# Reviewing a nanobody against a Paenibacillus IS110 family transposase

This site on an IS110 family transposase from Paenibacillus poses a problem of mixed chemistry. A helix presents small hydrophobic side chains between glutamates, while the neighbouring strands and loop offer exposed backbone and a lysine. A binder has to cover the nonpolar surface without leaving the polar groups stranded.

Target sequence: MEPVVGVDVAKGSSVIQAFQKRNEPVGKAIVIEHVASGFEQFTEVLGALQAETGVAPVVVLEATGHYHRALVSCLNRSGYTYYIVNPLPSNRAKGTQFTQS

Starting nanobody: QVQLVESGGGLVQAGGSLRLSCAASGRGFRLYQFAWFRQAPGKEREFVAAVRNNGRTKYADSVKGRFTISRDNAKNTVFLQMNSLKPEDTAVYYCAALFVATRDSTSLDADYWGQGTQVTVSS

In silico complex, binder last:
Amino acid sequence: MEPVVGVDVAKGSSVIQAFQKRNEPVGKAIVIEHVASGFEQFTEVLGALQAETGVAPVVVLEATGHYHRALVSCLNRSGYTYYIVNPLPSNRAKGTQFTQS
Amino acid sequence: QVQLVESGGGLVQAGGSLRLSCAASGRGFRLYQFAWFRQAPGKEREFVAAVRNNGRTKYADSVKGRFTISRDNAKNTVFLQMNSLKPEDTAVYYCAALFVATRDSTSLDADYWGQGTQVTVSS
């Protein structure tokens, strides 16, 4: 029921996809740079989802390492709920499975 | 899925006024900025005006001071008030929706387009 923004975090940039609810993507995936203008794009999407649905979005960040720090700082300042999850298993993550709650 | 339907076009004498409406149906109206484009016979489709979801506007130089774009988020409707019309404003006018995060409001790669409404300005 709640809106979601999925974020695939990379070095210096992220790919974001908005969902009005769990299975309803809105718009195309957007690349944002980890700079002021990219964070403005990000918060604009979050604010638009909240205005449309009446409910604050939840942000789900897929990240490896620590490239997500700037996005988390942005989210903390803005007051949005977020979860950081491990990426889907791949050759980069050979033999390692991460389980988080 | 957003569907856009324009209305309010017609025949008007030079110096006259028309008000175009763009009714949006479907979900997510506030997730889009909206723009008007126009296309005269034999010409490329060109940007006219845009309004972001926060109300900020942008206009083509050829219409500044004469045209006003607005949106009504409660009624899911976008308007183009056209004053001081000139024969060169004659075109099919199209409403377009672009995702809120799109930086270039003048992009012809909009997410949704209406079918257009004819505006004809006679001398």

Numbering runs sequentially along each chain, without an antibody scheme. All structures here are predicted, and every outcome comes from comparing modelled interfaces, not from measurement.

At the start, the binder's CDR1 meets target Glu52 through backbone hydrogen bonds and lays Leu31 against Val26, Ala48 and Leu49. Its CDR2 residue Arg52 pairs with target Glu44, and CDR3 covers target Ile30, Gln41 and Val45. Each candidate is built on the working design, the best so far, and compared with it.

## 1. p.Gly28His and p.Asn53Leu

These changes are predicted to make the binder far inferior to the starting design. Binder Gly28 had made a backbone hydrogen bond to target Glu52, while Asn53 in CDR2 only grazed the helix. The candidate has no reliable pose. Histidine may not fit where glycine did, but neither change is isolated.

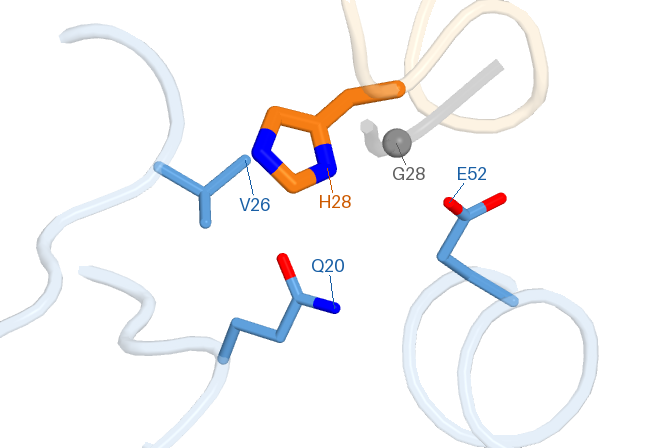
p.Gly28His near target Gln20, Val26 and Glu52, with the old side chain gray, the new one orange and target residues blue. In every panel, a dashed line is a polar contact in that particular model; the discussion ignores those that don't recur across predictions.

## 2. p.Tyr32Ser, p.Asn53Asp and p.Ala101Gln

This variant is one to drop, with much worse predicted binding. Binder Ala101 had rested on target Ile30 and hydrogen-bonded through its backbone to Gln41, while binder Tyr32 brushed target Val26 and Gly27. No dependable pose emerges. Glutamine could crowd the alanine's site, and the new aspartate could repel target Glu44.

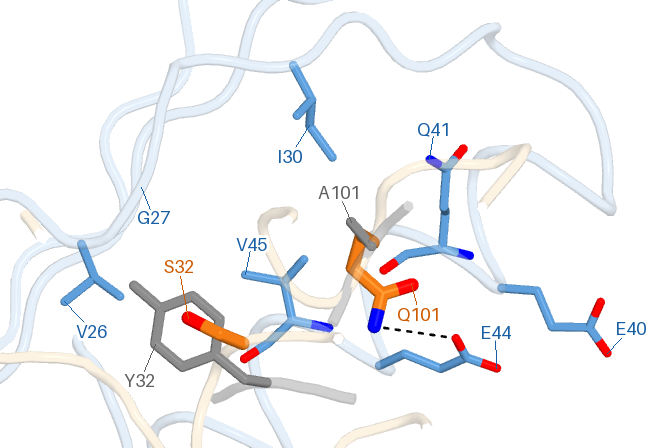
p.Ala101Gln and p.Tyr32Ser with target Val26, Gly27, Ile30 and Gln41.

## 3. p.Tyr32Phe, p.Asn53Gly and p.Ala101Pro

Modelled binding after these changes is far weaker. The same three binder positions again yield no settled pose. Proline lacks an amide hydrogen and restricts the backbone, so it may disturb the bond to target Gln41, although the other changes could also contribute.

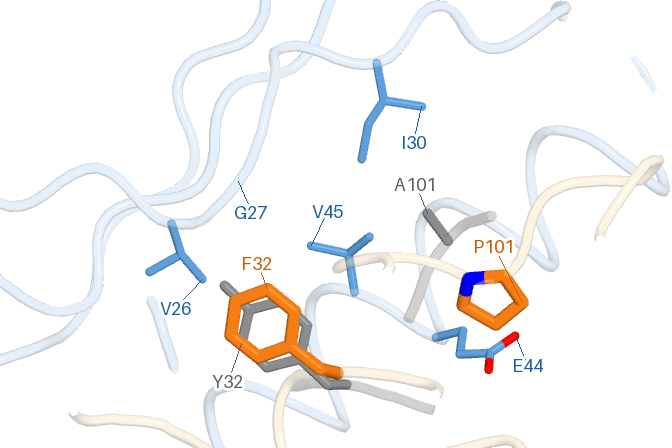
p.Ala101Pro and p.Tyr32Phe with target Val26, Gly27, Ile30 and Val45.

## 4. p.Arg30Leu and p.Lys58Glu

In predicted binding, this pair is an improvement and becomes the working design. Binder Leu30 lies against target Ala51 and Glu52 and keeps the backbone bond to Glu52, just as arginine did. Binder position 58 makes no lasting contact in either form. These contacts do not explain the gain.

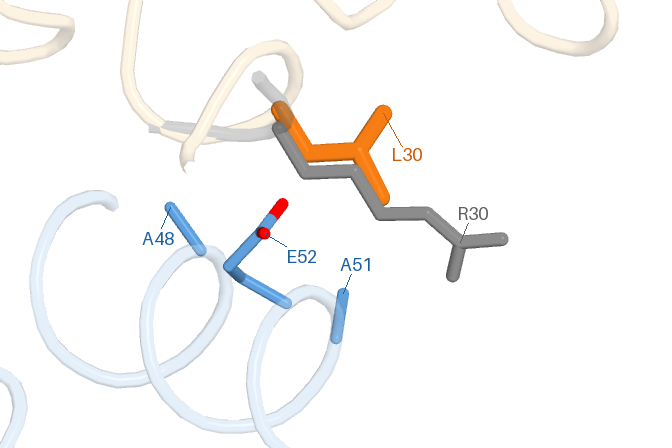
p.Arg30Leu beside target Ala48, Ala51 and Glu52.

## 5. p.Leu31Met, p.Tyr32Arg and p.Val100Glu

With these installed, the binder is expected to prove far inferior. Its Leu31 and Val100 had together covered target Val26, Val45, Ala48 and Leu49, and the candidate cannot be placed with confidence. Glutamate on that nonpolar patch, beside target Glu44, is a plausible cause.

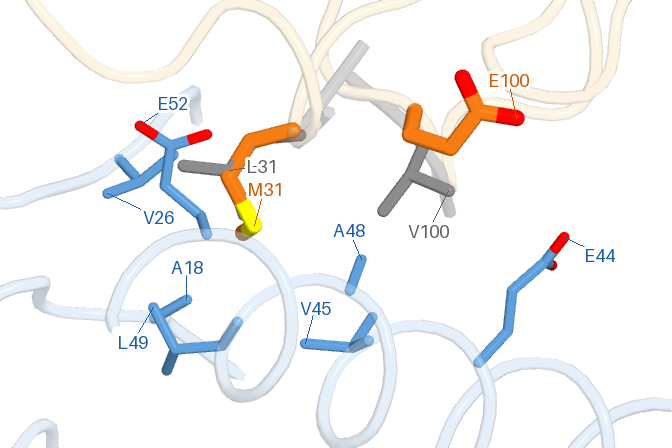
p.Leu31Met and p.Val100Glu facing target Val26, Glu44, Val45, Ala48 and Leu49.

## 6. p.Arg27Asn, p.Leu30Arg and p.Phe99His

With these changes, predicted binding improves, and all three carry forward. Binder Arg27 had been close to target Lys21, and neutral asparagine removes that like-charge pairing. Binder position 30 keeps its contacts. His99 gives up phenylalanine's packing against target Val26 and Val45 but hydrogen-bonds to the backbone of target Lys28. The salt bridge to that lysine passes from binder Asp109 to Asp111. Either charge relief or the more polar ring could help.

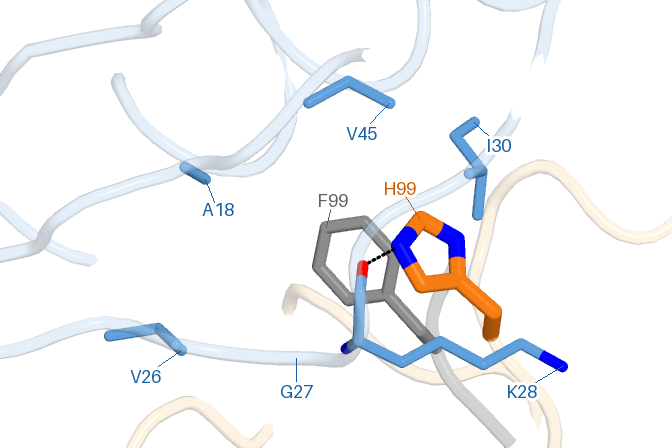
p.Phe99His among target Val26, Gly27, Lys28, Ile30 and Val45.

## 7. p.Arg30Ile and p.Asn53Trp

This pair presumably leaves the binder far inferior to the working design. Binder Trp53 gains a hydrogen bond to target Glu44 and packs along the helix, while the new isoleucine shifts from target Ala51 toward Ala48. However, binder Gly28 and His99 lose their hydrogen bonds, and Leu31 leaves target Ala48. The new contacts seem to come at the expense of the existing fit.

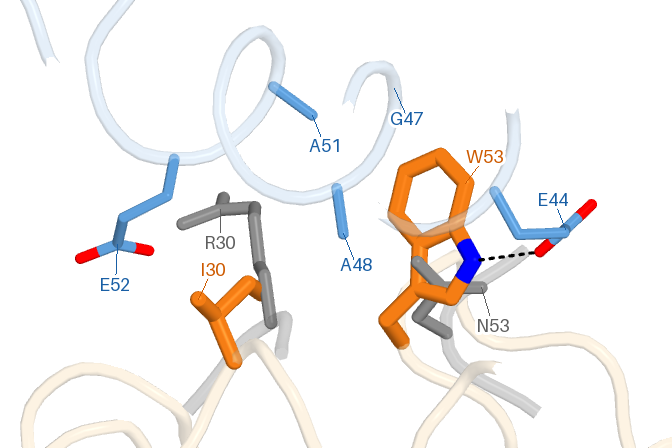
p.Arg30Ile and p.Asn53Trp along target Glu44, Gly47, Ala48, Ala51 and Glu52.

## 8. p.Arg30Leu, p.Arg56Lys and p.Leu98Ile

This variant brings no predicted gain or loss, so the working design stands. Leucine reproduces arginine's contacts, and binder positions 56 and 98 remain without steady target partners. Binder Phe29 gains a backbone bond to target Glu52 and Ala101 regains target Ile30, while binder His99 loses its hydrogen bond, perhaps an even trade.

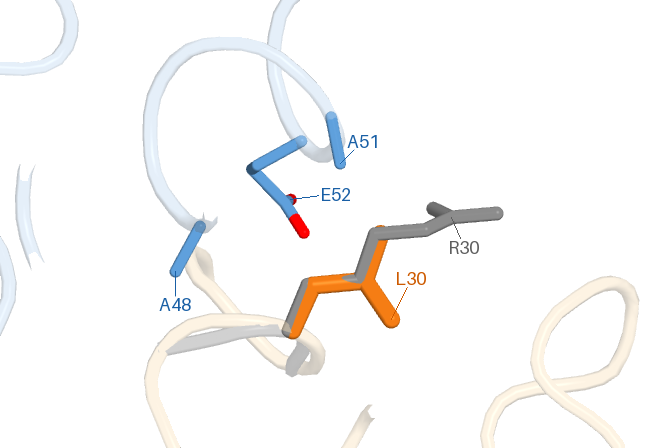
p.Arg30Leu with target Ala48, Ala51 and Glu52.

## 9. p.Val100Ala and p.Ala101Tyr

Binding after this pair is computed to be much weaker, and no trustworthy pose remains. Binder Val100 had covered target Val45 and Ala48, with Ala101 against Gln41. Shrinking one side chain while enlarging its neighbour probably spoils CDR3's fit to the helix.

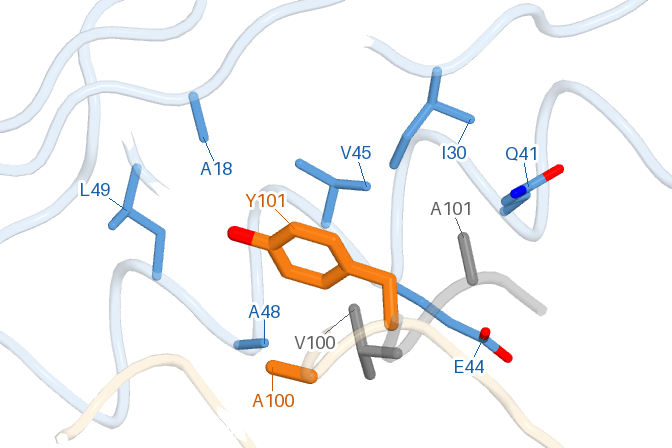
p.Val100Ala and p.Ala101Tyr near target Ile30, Gln41, Val45 and Ala48.

## 10. p.Asn27Gly, p.Asn53Thr and p.Arg103Ser

For predicted binding, this set is a large step backward. Binder Thr53 adds a hydrogen bond to target Glu44, but the new glycine retains only a light touch on target Gln20. Serine scarcely reaches target Gln41, where arginine had packed. Binder Ala101 also loses packing there, and His99 leaves target Lys28, suggesting a generally looser CDR3.

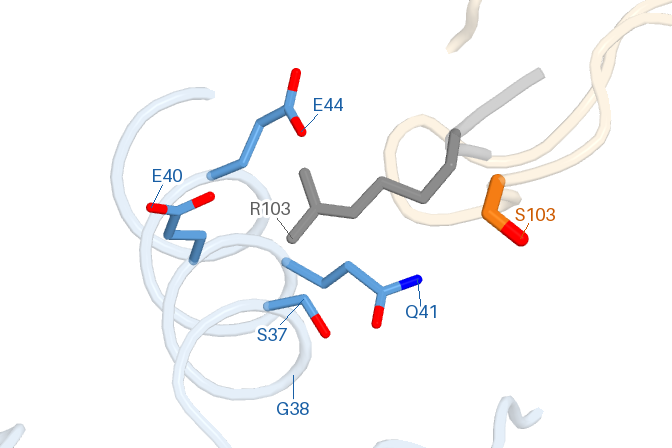
p.Arg103Ser near target Glu40, Gln41 and Glu44.

## 11. p.Phe29Tyr, p.Arg30Lys and p.Asn53Phe

With these installed, the binder is predicted to be much poorer, with no well-defined pose. Binder Phe29 and Asn53 had only skimmed the helix, while Arg30 packed against it. Lysine preserves the charge, so bulk at position 53 is one suspect, though smaller residues there have also accompanied large losses.

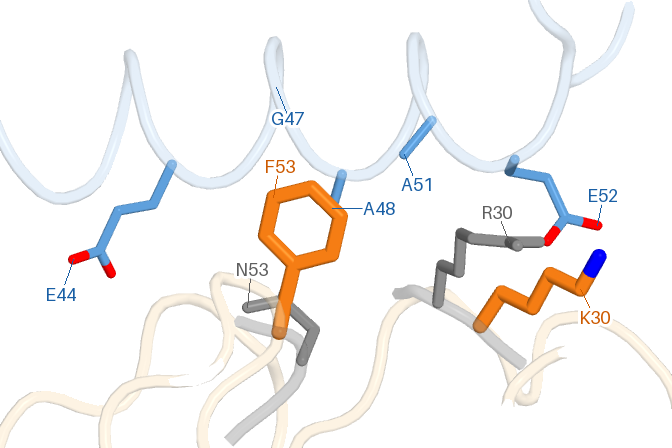
p.Arg30Lys and p.Asn53Phe beside target Glu44, Ala48, Ala51 and Glu52.

## 12. p.Arg30Leu, p.Arg56Lys and p.Asp111Gln

With this set, modelled binding improves, giving a new working design. Binder Gln111 replaces the salt bridge to target Lys28 with hydrogen bonds involving both its own backbone and the lysine's, while binder His99 withdraws from that residue. Contacts at binder positions 30 and 56 are unchanged. Both of those changes appeared in candidate 8 without a gain, which points toward glutamine, although p.Leu98Ile clouds that comparison.

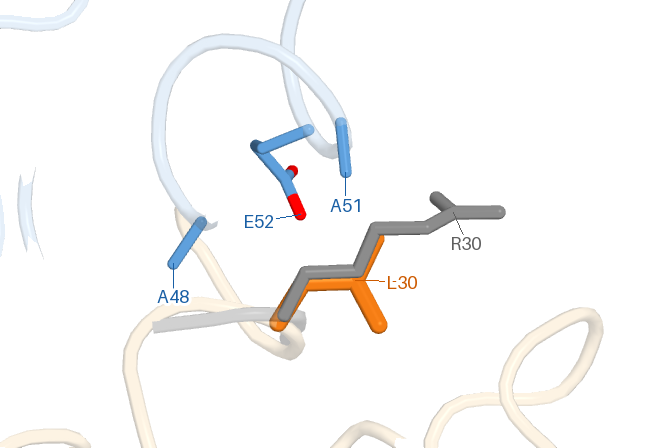
p.Arg30Leu against target Ala48, Ala51 and Glu52.

## 13. p.Asn27Thr, p.Gly28Lys and p.Phe29Leu

These changes presumably make a far inferior binder. They rewrite the CDR1 stretch holding the backbone bond from binder Gly28 to target Glu52, and the pose becomes uncertain. Lysine might seem a natural partner for glutamate, but this loop may need glycine's small size or flexibility.

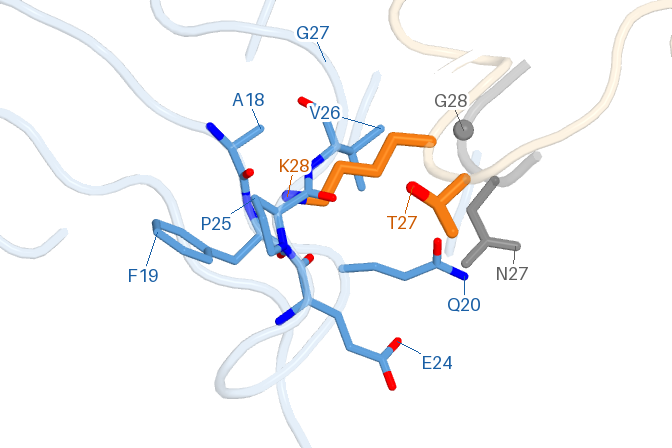
p.Gly28Lys and p.Asn27Thr laid onto the earlier design's pose, near target Gln20, Glu24 and Val26.

## 14. p.Leu30Arg, p.His99Phe and p.Ala110Tyr

This variant is dropped, as its predicted binding is far worse. Binder Leu30 had sat on the helix and His99 on target Ile30, while Ala110 had no stable contact. Without a credible pose, contacts cannot show which change is responsible.

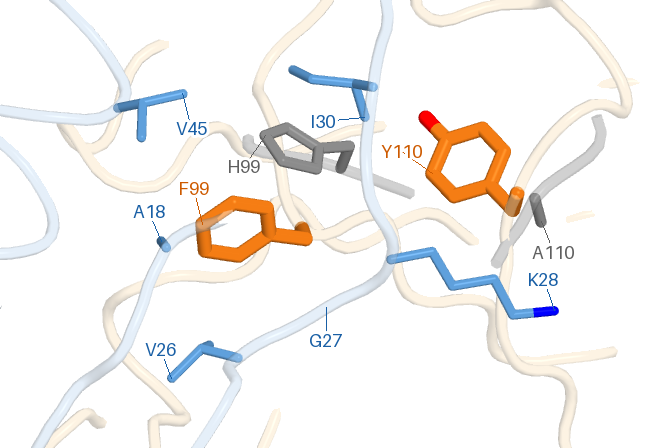
p.His99Phe and p.Ala110Tyr with target Gly27, Lys28 and Ile30.

## 15. p.Tyr32Val and p.Tyr112Phe

Predicted binding after this pair is far weaker. In the working design, binder Tyr32 packs against target Gly27 and hydrogen-bonds to its backbone, while binder Tyr112 rests on target Lys28. Neither replacement holds a contact, and a new bond from binder Asn27 to target Gln20 does not compensate. The tyrosines appear to secure this loop, though their shares cannot be separated.

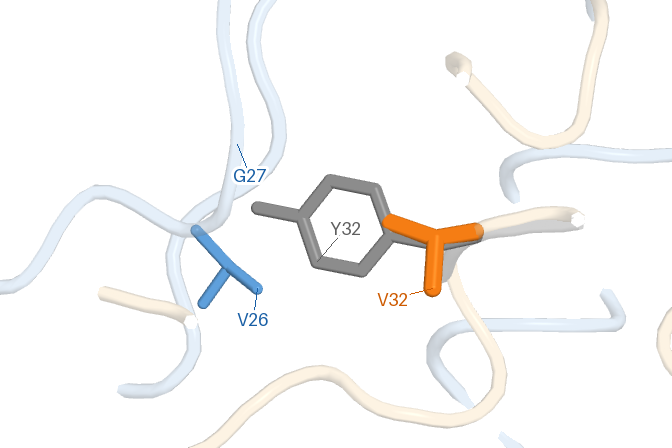
p.Tyr32Val beside target Val26 and Gly27.

## 16. p.Gly28Lys and p.Val100Tyr

In computed binding, this pair is a major step backward, with no convincing pose. Both changes add bulk at established contacts: binder Gly28 at target Glu52, and binder Val100 at target Glu44, Val45 and Ala48. Crowding at either could explain the loss.

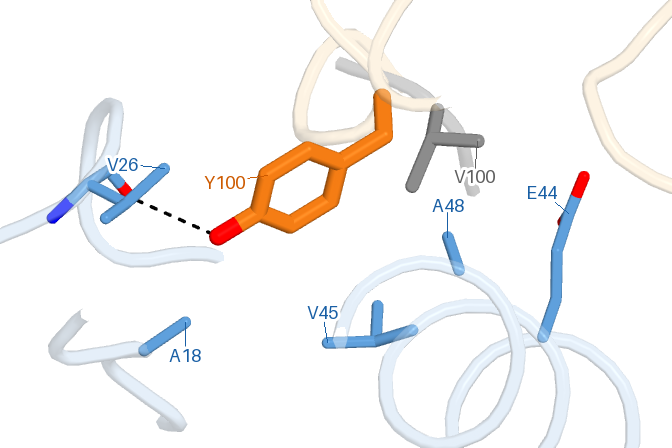
p.Val100Tyr facing target Glu44, Val45 and Ala48.

## 17. p.Leu30Arg and p.His99Phe

With these installed, the binder is expected to be far inferior. Unlike candidate 14, which also carries p.Ala110Tyr, it keeps a pose. Arginine matches leucine's contacts, and binder Phe99 spreads from target Ile30 onto Val26, Gly27 and Val45. Binder Tyr32 loses its hold on target Gly27, however, and Ala101 stops packing against target Gln41. Phenylalanine may be displacing more useful contacts than it adds.

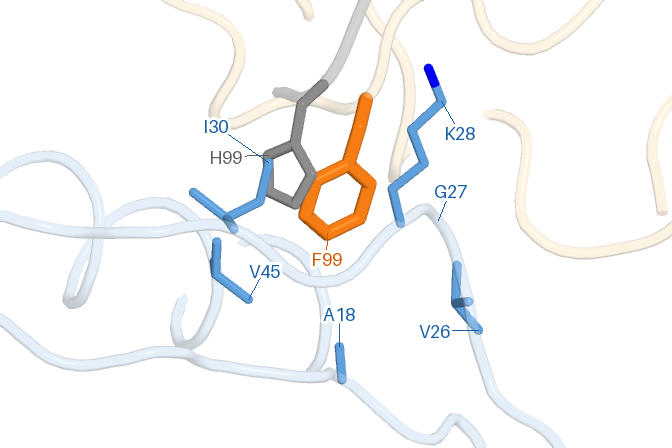
p.His99Phe among target Val26, Gly27, Ile30 and Val45.

## 18. p.His99Met and p.Gln111Trp

With this pair, predicted binding weakens sharply. Binder Met99 touches target Gly27 and Ile30, but Trp111 keeps none of glutamine's bonds to target Lys28. Binder Tyr32, Val100 and Arg103 all lose packing, despite new backbone bonds from binder Gly28 and Asp109. The interface appears to shift into a poorer fit.

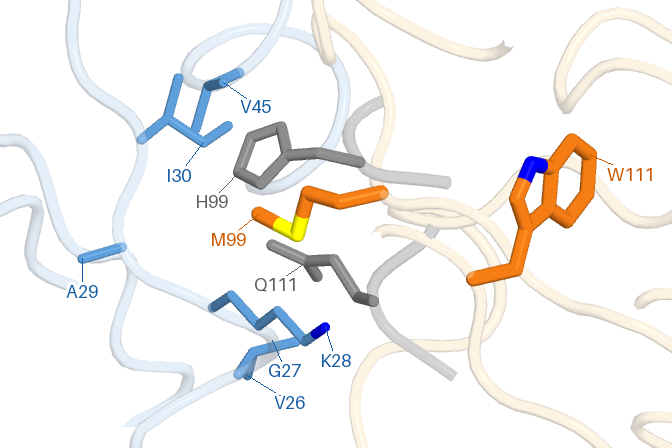
p.His99Met and p.Gln111Trp near target Gly27, Lys28 and Ile30.

## What the predictions favor

Candidate 12 is the best overall, with a confidently modelled interface and far better predicted binding than the start. It carries p.Arg27Asn, p.Arg30Leu, p.Arg56Lys, p.Lys58Glu, p.Phe99His and p.Asp111Gln.

Final nanobody: QVQLVESGGGLVQAGGSLRLSCAASGNGFLLYQFAWFRQAPGKEREFVAAVRNNGKTEYADSVKGRFTISRDNAKNTVFLQMNSLKPEDTAVYYCAALHVATRDSTSLDAQYWGQGTQVTVSS

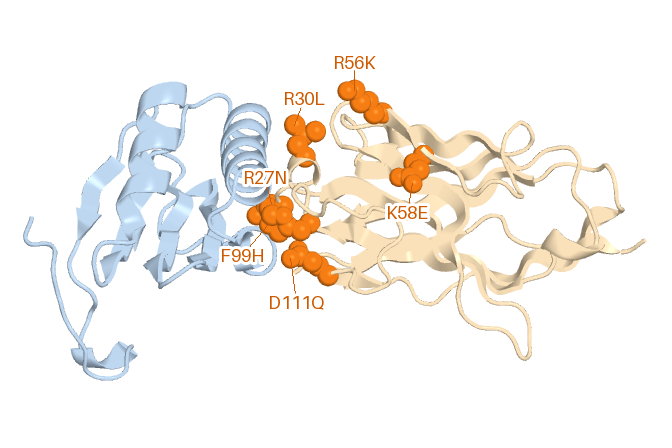
The final complex, with the target pale blue, the binder pale orange and side chains that differ from the start as orange spheres.

Every candidate combines changes, so preferences at single positions are inferences. Along the helix, the predictions favor medium aliphatic side chains at binder Leu31 and Val100, covering target Val45, Ala48 and Leu49. Binder Gly28 and position 30, which accepts leucine or arginine, supply backbone bonds to target Glu52. Small binder Ala101 sits against target Gln41, and binder Arg52 and Arg103 balance target Glu44.

Along the loop, they favor side chains that both pack and offer polar groups: binder Tyr32 at target Gly27, binder Gln111 and Tyr112 at target Lys28, and binder His99 beside target Ile30.

They argue against added bulk at binder positions 28, 100, 101 and 111, an acid at 100, and phenylalanine or methionine at 99. Binder Asn53 is also best left alone: it makes little contact, yet every candidate replacing it is predicted to bind far worse.